The binding site on this actinomycete protein, annotated as a histone acetyltransferase Rv0428c-like SH3 domain-containing protein, combines arginine-rich strands and loops with a proline-rich tail. A binder must accommodate considerable positive charge, exposed backbone groups and nonpolar rings on one surface. All structures and effects described here come from computation, and none has been measured experimentally.

Target sequence: MAADARTGGPYAREAGPGDSGVRVTLRYRLPDGRATDVLGVLESWADGSVVVRRRDDTCVTVDEPTVLAVRRIPPPPVRR

Starting design, a 94-residue minibinder: MRRRRRRIARELSRIFKRFARNYGINIYLSFDLEDGEGYFILYDNNGTPFNYAYIYFEDYDVYIFVSYKDERLIYLLARELRKRFRRIRFYIEQ

Co-folded model of the target and the binder:
Amino acid sequence: MAADARTGGPYAREAGPGDSGVRVTLRYRLPDGRATDVLGVLESWADGSVVVRRRDDTCVTVDEPTVLAVRRIPPPPVRR
Amino acid sequence: MRRRRRRIARELSRIFKRFARNYGINIYLSFDLEDGEGYFILYDNNGTPFNYAYIYFEDYDVYIFVSYKDERLIYLLARELRKRFRRIRFYIEQ
């Protein structure tokens, strides 16, 4: 889903290079022009790259210029 | 699984966007379809997040966890979801 002007603005940046360990959703632009999301813990944000660690420990590395939005999210709720 | 997740996420997005529009709630929708989880973040008129809905795909089921204080909003959302999804399981935390 492409960013729009709804809640929190389409370009919110609630985390940055000093925020390793913060849980985020990262929205970024794919090469075909569409936007996508990755959820997880901000692993690193350095040298023009943003790395997000998912709950299965895989990492997604994103070029910073493609980042559309970064928002802080709570830990997943306990599922019981 | 991934094709089914995309279709469900698209329909959830339509429902939540319509709900947000109808009840004056600002919402941000985020889905990681590869990992099978997502968040809907509810914002007040100042842009401050005040609640969320967490979405989790497990096998063929969809789990939705909400942390709403307003029982009427929870009821209306659940009713809309049940119109579209007969097998969605809902968990409400307060």

Each round makes changes to the binder and compares the result with the reference, the best design up to that point.

## Round 1: S30V and Y91E

Together, S30V and Y91E are computed to be unfavorable. Binder S30, in strand 1, hydrogen bonds to target T25 and D37, whereas valine offers only nonpolar contact with these residues and L39. In strand 5, E91 turns a marginal contact with target R80 into a salt bridge. Binder F31 also loses its backbone hydrogen bond to target D37. Removing the serine hydroxyl may be costly, but the two changes are not separated.

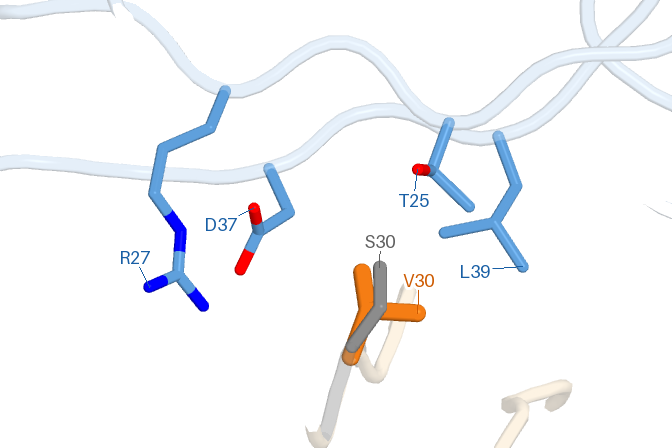
S30V near target T25, R27, D37 and L39, with the old side chain in gray, the new one in orange and target residues in blue. In every panel, a dashed line is a polar contact in that particular model; the discussion ignores those that don't recur across predictions.

## Round 2: S30P

S30P is predicted to be severely damaging. Both serine hydrogen bonds disappear, and proline only grazes target R27 and D37. Binder D32 also loses its salt bridge to target R54 and its packing against V38 and L39. Proline lacks both a hydroxyl and a backbone NH, and probably distorts this stretch of strand.

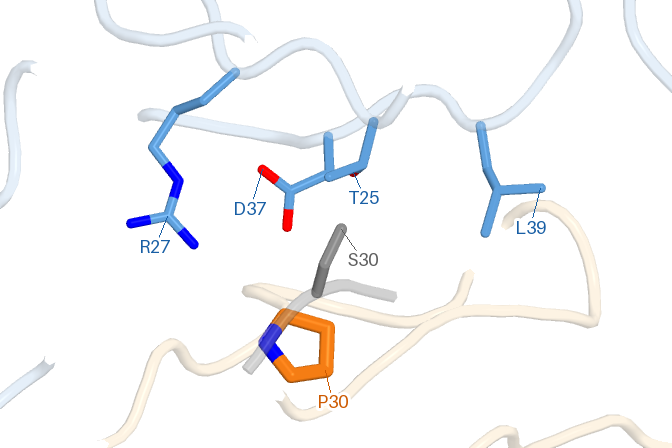
S30P with target T25, R27, D37 and L39.

## Round 3: L29F and G38A

The combination of L29F and G38A is expected to reduce affinity. Position 29, in strand 1, keeps its backbone hydrogen bond to target R27, and position 38, in strand 2, stays at the fringe of target L39. These unchanged contacts do not explain the result.

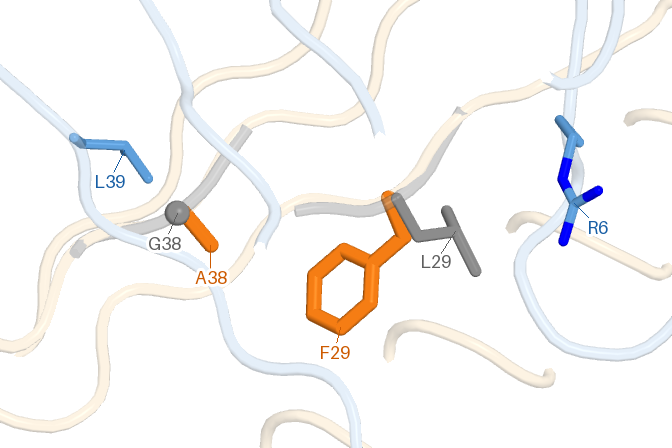
L29F and G38A with target R6 and L39.

## Round 4: F31R

F31R is computed to be highly unfavorable, and no reliable binding arrangement emerges. Binder F31 holds target D37 through a backbone hydrogen bond, which arginine could in principle also make. The phenyl ring may therefore be needed to support strand 1 within the binder.

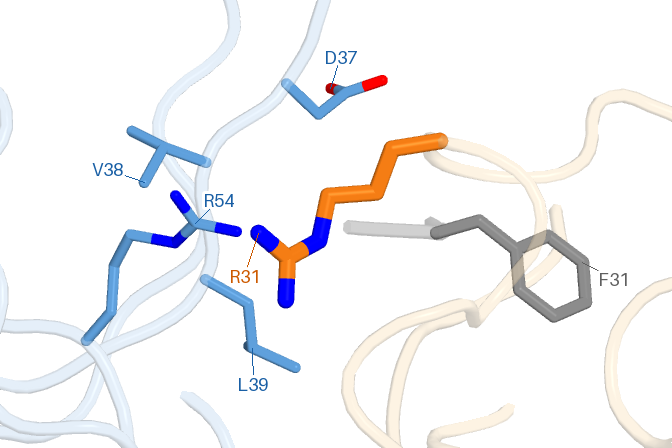
F31R with target D37, V38, L39 and R54.

## Round 5: D32E and E37K

Paired, D32E and E37K are predicted to be very damaging, leaving the binder's placement uncertain. In the reference, binder D32 (strand 1) forms a salt bridge with target R54, and binder E37 (strand 2) forms one with R23 while lying against L39 and R55. Lysine plausibly meets repulsion among these arginines, although the longer acid at 32 may share responsibility.

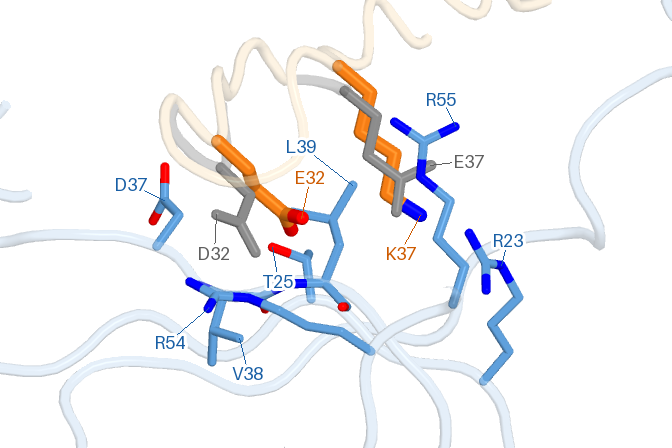
D32E and E37K, overlaid on the earlier design's pose, with target R23, L39, R54 and R55.

## Round 6: Y56Q

Y56Q is expected to enhance affinity, and it is carried into the new reference. The strand 3 tyrosine lies against target R79 and hydrogen bonds to it, while glutamine contacts R55 instead. Target R79 gains a salt bridge with binder E58 and contact with binder Y63. The smaller side chain may give these neighbors better access to the arginine.

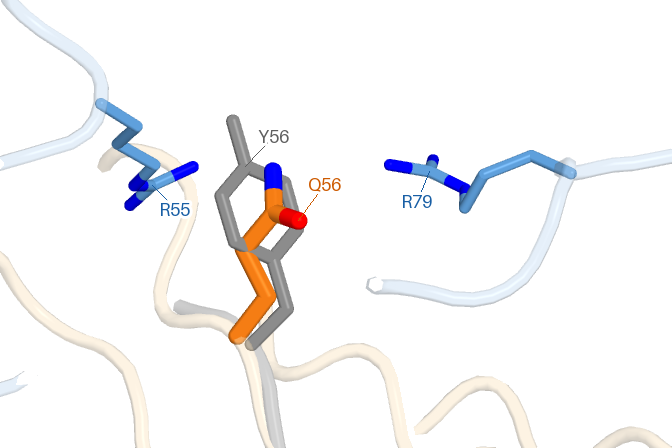
Y56Q with target R55 and R79.

## Round 7: Y54N

Y54N is predicted to be advantageous and joins Y56Q in the reference. In strand 3, tyrosine covers target P76 and P77, but asparagine touches only P77. Binder Y39 gives up a hydrogen bond to target R23 and regains one to the P75 backbone, lost in the previous round, while binder I41 meets target R71. Less bulk here may let the tail settle more comfortably.

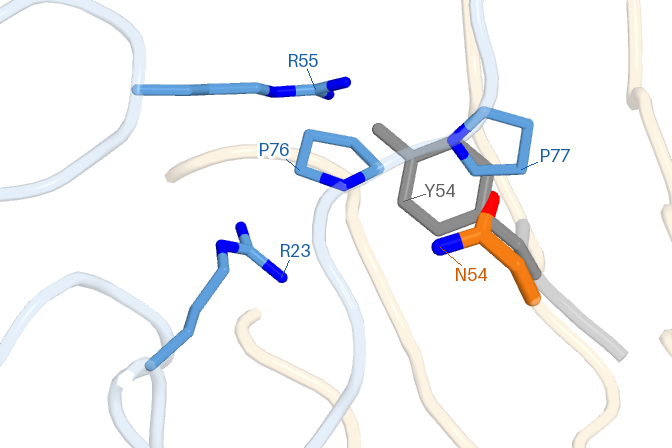
Y54N with target R23, R55, P76 and P77.

## Round 8: E34N

E34N is computed to be unfavorable. Both the old and new loop residues make only glancing contact with target R54, so direct contacts offer no explanation. Losing a negative charge near the target's arginines may weaken longer-range attraction.

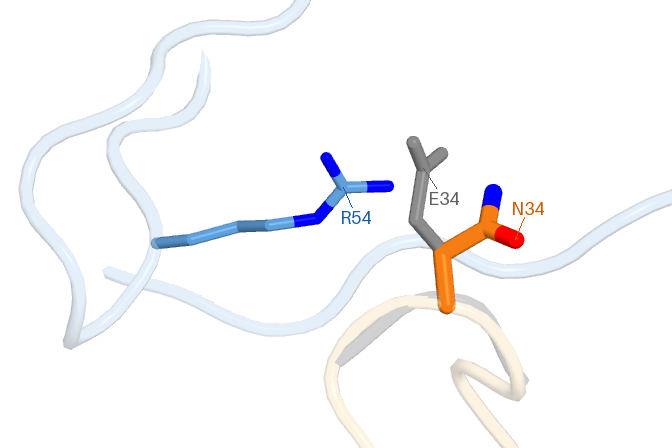
E34N with target R54.

## Round 9: D32E

On its own, D32E is expected to reduce affinity. Glutamate preserves the salt bridge to target R54 and the hydrogen bond to the L39 backbone. However, binder F31 loses its backbone bond to target D37, and binder D35 switches its salt bridge from R55 to R54. The extra methylene appears to displace neighbors. The milder penalty than in round 5 suggests that E37K contributed there, although the references differ.

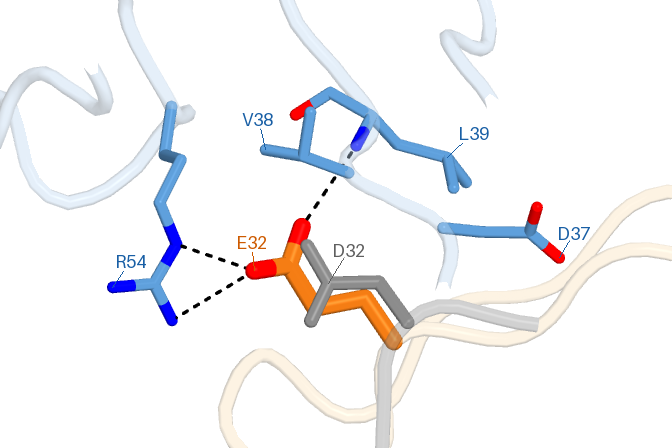
D32E with target D37, V38, L39 and R54.

## Round 10: Y28E and N54L

Y28E with N54L is predicted to be strongly damaging. In strand 1, glutamate forms salt bridges with target R27 and R71, the arginines against which the tyrosine rested. Leucine at 54 shifts contact from target P77 to P76. Binder S30 loses its hydrogen bond to target T25, Y39 its bond to the P74 backbone, and E37 its salt bridge to R55. The new charge pairs apparently cannot compensate, though neither change can be blamed alone.

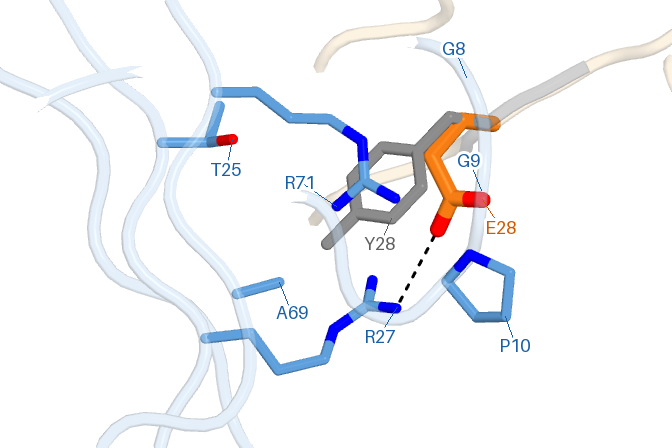
Y28E with target P10, T25, R27, A69 and R71.

## Round 11: Y52F

Removing a strand 3 hydroxyl through Y52F is computed to be unfavorable. Either ring rests against target P74. Elsewhere, binder Y39 gains a hydrogen bond to target R23, and binder D35 loses packing against R54. These small shifts leave the cause unclear.

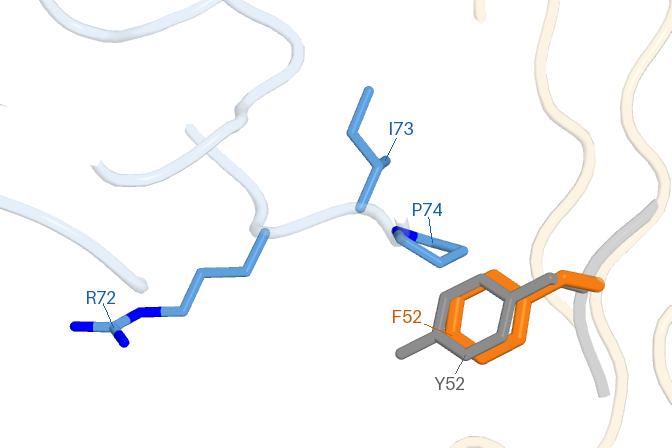
Y52F with target R72, I73 and P74.

## Round 12: L29M and F57I

L29M and F57I together are predicted to be advantageous, and both enter the reference. Position 29 retains its backbone bond to target R27, while position 57, in strand 3, has no persistent target contact before or after. Binder E58 gains a salt bridge to target R55 as binder E37 loses one. An adjustment within the binder's fold is plausible, but neither change can be credited individually.

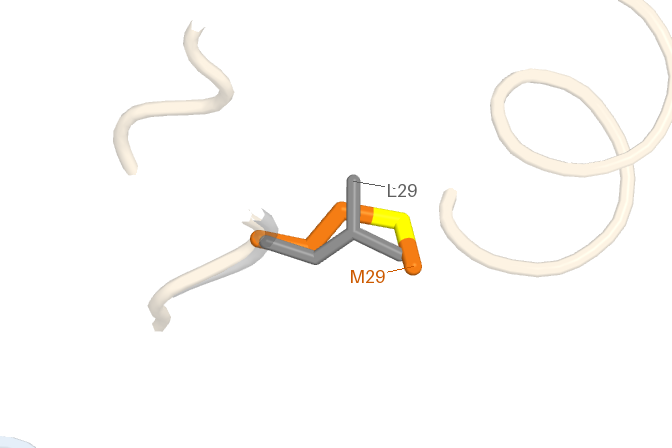
L29M, with no target residue near enough to be shown.

## Round 13: Y63E

A large reduction in affinity is expected from Y63E. The strand 4 ring lying against target R79 gives way to a salt bridge with it. Binder E58 loses its packing against R79, and binder Q56 its hydrogen bond to the target P77 backbone. With E58 already supplying an acid, R79 seems better served by an aromatic face.

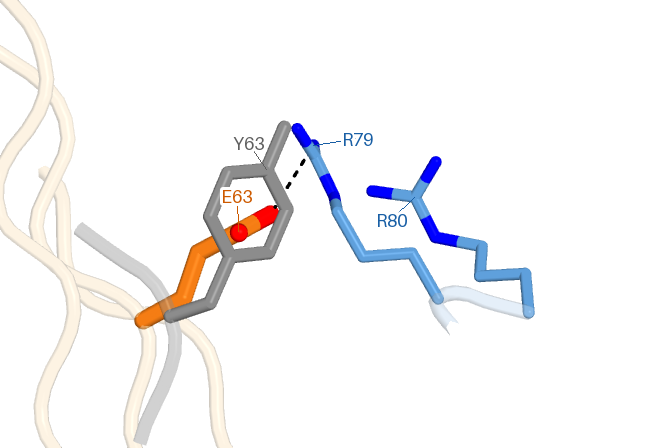
Y63E with target R79 and R80.

## Round 14: F31H

F31H is computed to be strongly unfavorable, and the complex cannot be modeled with confidence. The reference's backbone bond to target D37 thus cannot be confirmed. Histidine is aromatic but smaller and more polar than phenylalanine. Together with F31R, this suggests that the position needs a hydrophobic side chain.

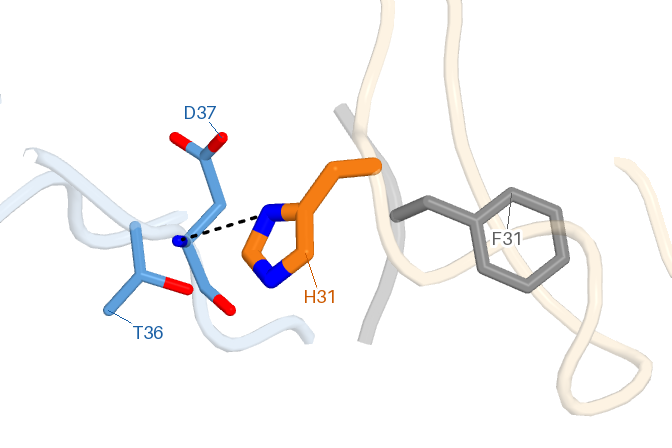
F31H with target T36 and D37.

## Round 15: D32L

D32L is predicted to be highly damaging. Leucine contacts target D37, V38 and L39 but forfeits the salt bridge to R54 and the hydrogen bond to the L39 backbone. Binder D35 picks up a salt bridge to R54, yet loses its packing against R54 and R55. Considered alongside D32E, this suggests that both charge and short reach matter.

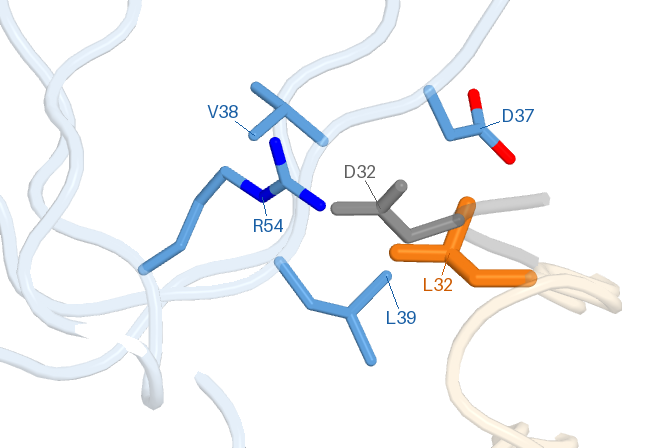
D32L with target D37, V38, L39 and R54.

## Round 16: E34D

E34D is predicted to be tolerated, with no clear gain, so the reference stands. The shorter loop residue converts a marginal contact with target R54 into a salt bridge. Given the E34N result, retaining the charge seems to matter more than forming this particular pair.

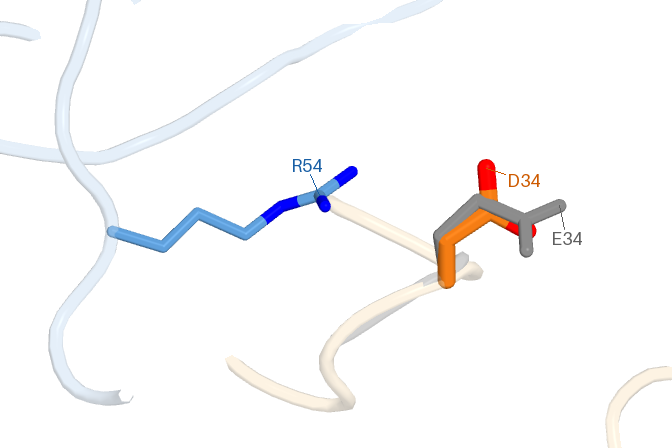
E34D with target R54.

## Round 17: Y43F

Y43F is computed to be essentially neutral and is not retained. The strand 2 residue loses its hydrogen bond to target R71 and instead contacts target T7 and G8. The bond is either dispensable or offset by the new packing.

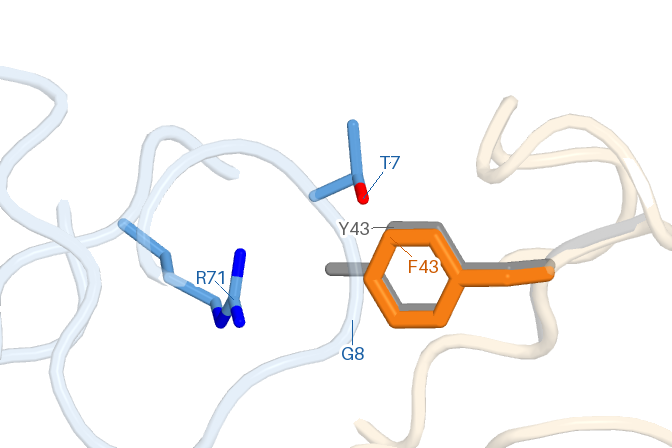
Y43F with target T7, G8 and R71.

## What the predictions favor

The best design comes from round 12 and carries L29M, Y54N, Y56Q and F57I. It is computed to be far more favorable than the start, with a confidently predicted interface.

Final design: MRRRRRRIARELSRIFKRFARNYGINIYMSFDLEDGEGYFILYDNNGTPFNYANIQIEDYDVYIFVSYKDERLIYLLARELRKRFRRIRFYIEQ

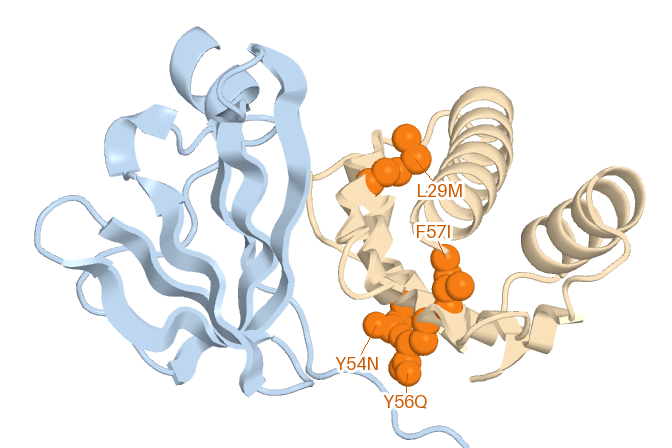
The final complex, with the target in pale blue, the binder in pale orange and side chains that differ from the start as orange spheres.

The predictions favor an intact binder strand 1, with backbone bonds from positions 29 and 31 to target R27 and D37. This strand appears to need a small hydrogen-bonding residue at 30 for target T25, hydrophobic phenylalanine at 31, and aspartate at 32 for target R54 and the L39 backbone. Acids at binder 35, 37 and 58 pair with target R23, R55 and R79, and either acid suits position 34.

Along the target's tail, the favored design places aromatic Y39, Y52, Y63 and F65 against the prolines and R79, with smaller amides preferred over tyrosine at binder 54 and 56. Binder Y28 rests against target R27 and R71, while position 43 accepts tyrosine or phenylalanine.

The predictions argue against proline at 30, polar residues at 31, a longer or nonpolar residue at 32, loss of charge at 34 and loss of the hydroxyl at 52. Lysine at 37 is also suspect. Despite the target's positive charge, trading a ring that lies against an arginine for a salt bridge is disfavored at 63 and possibly at 28.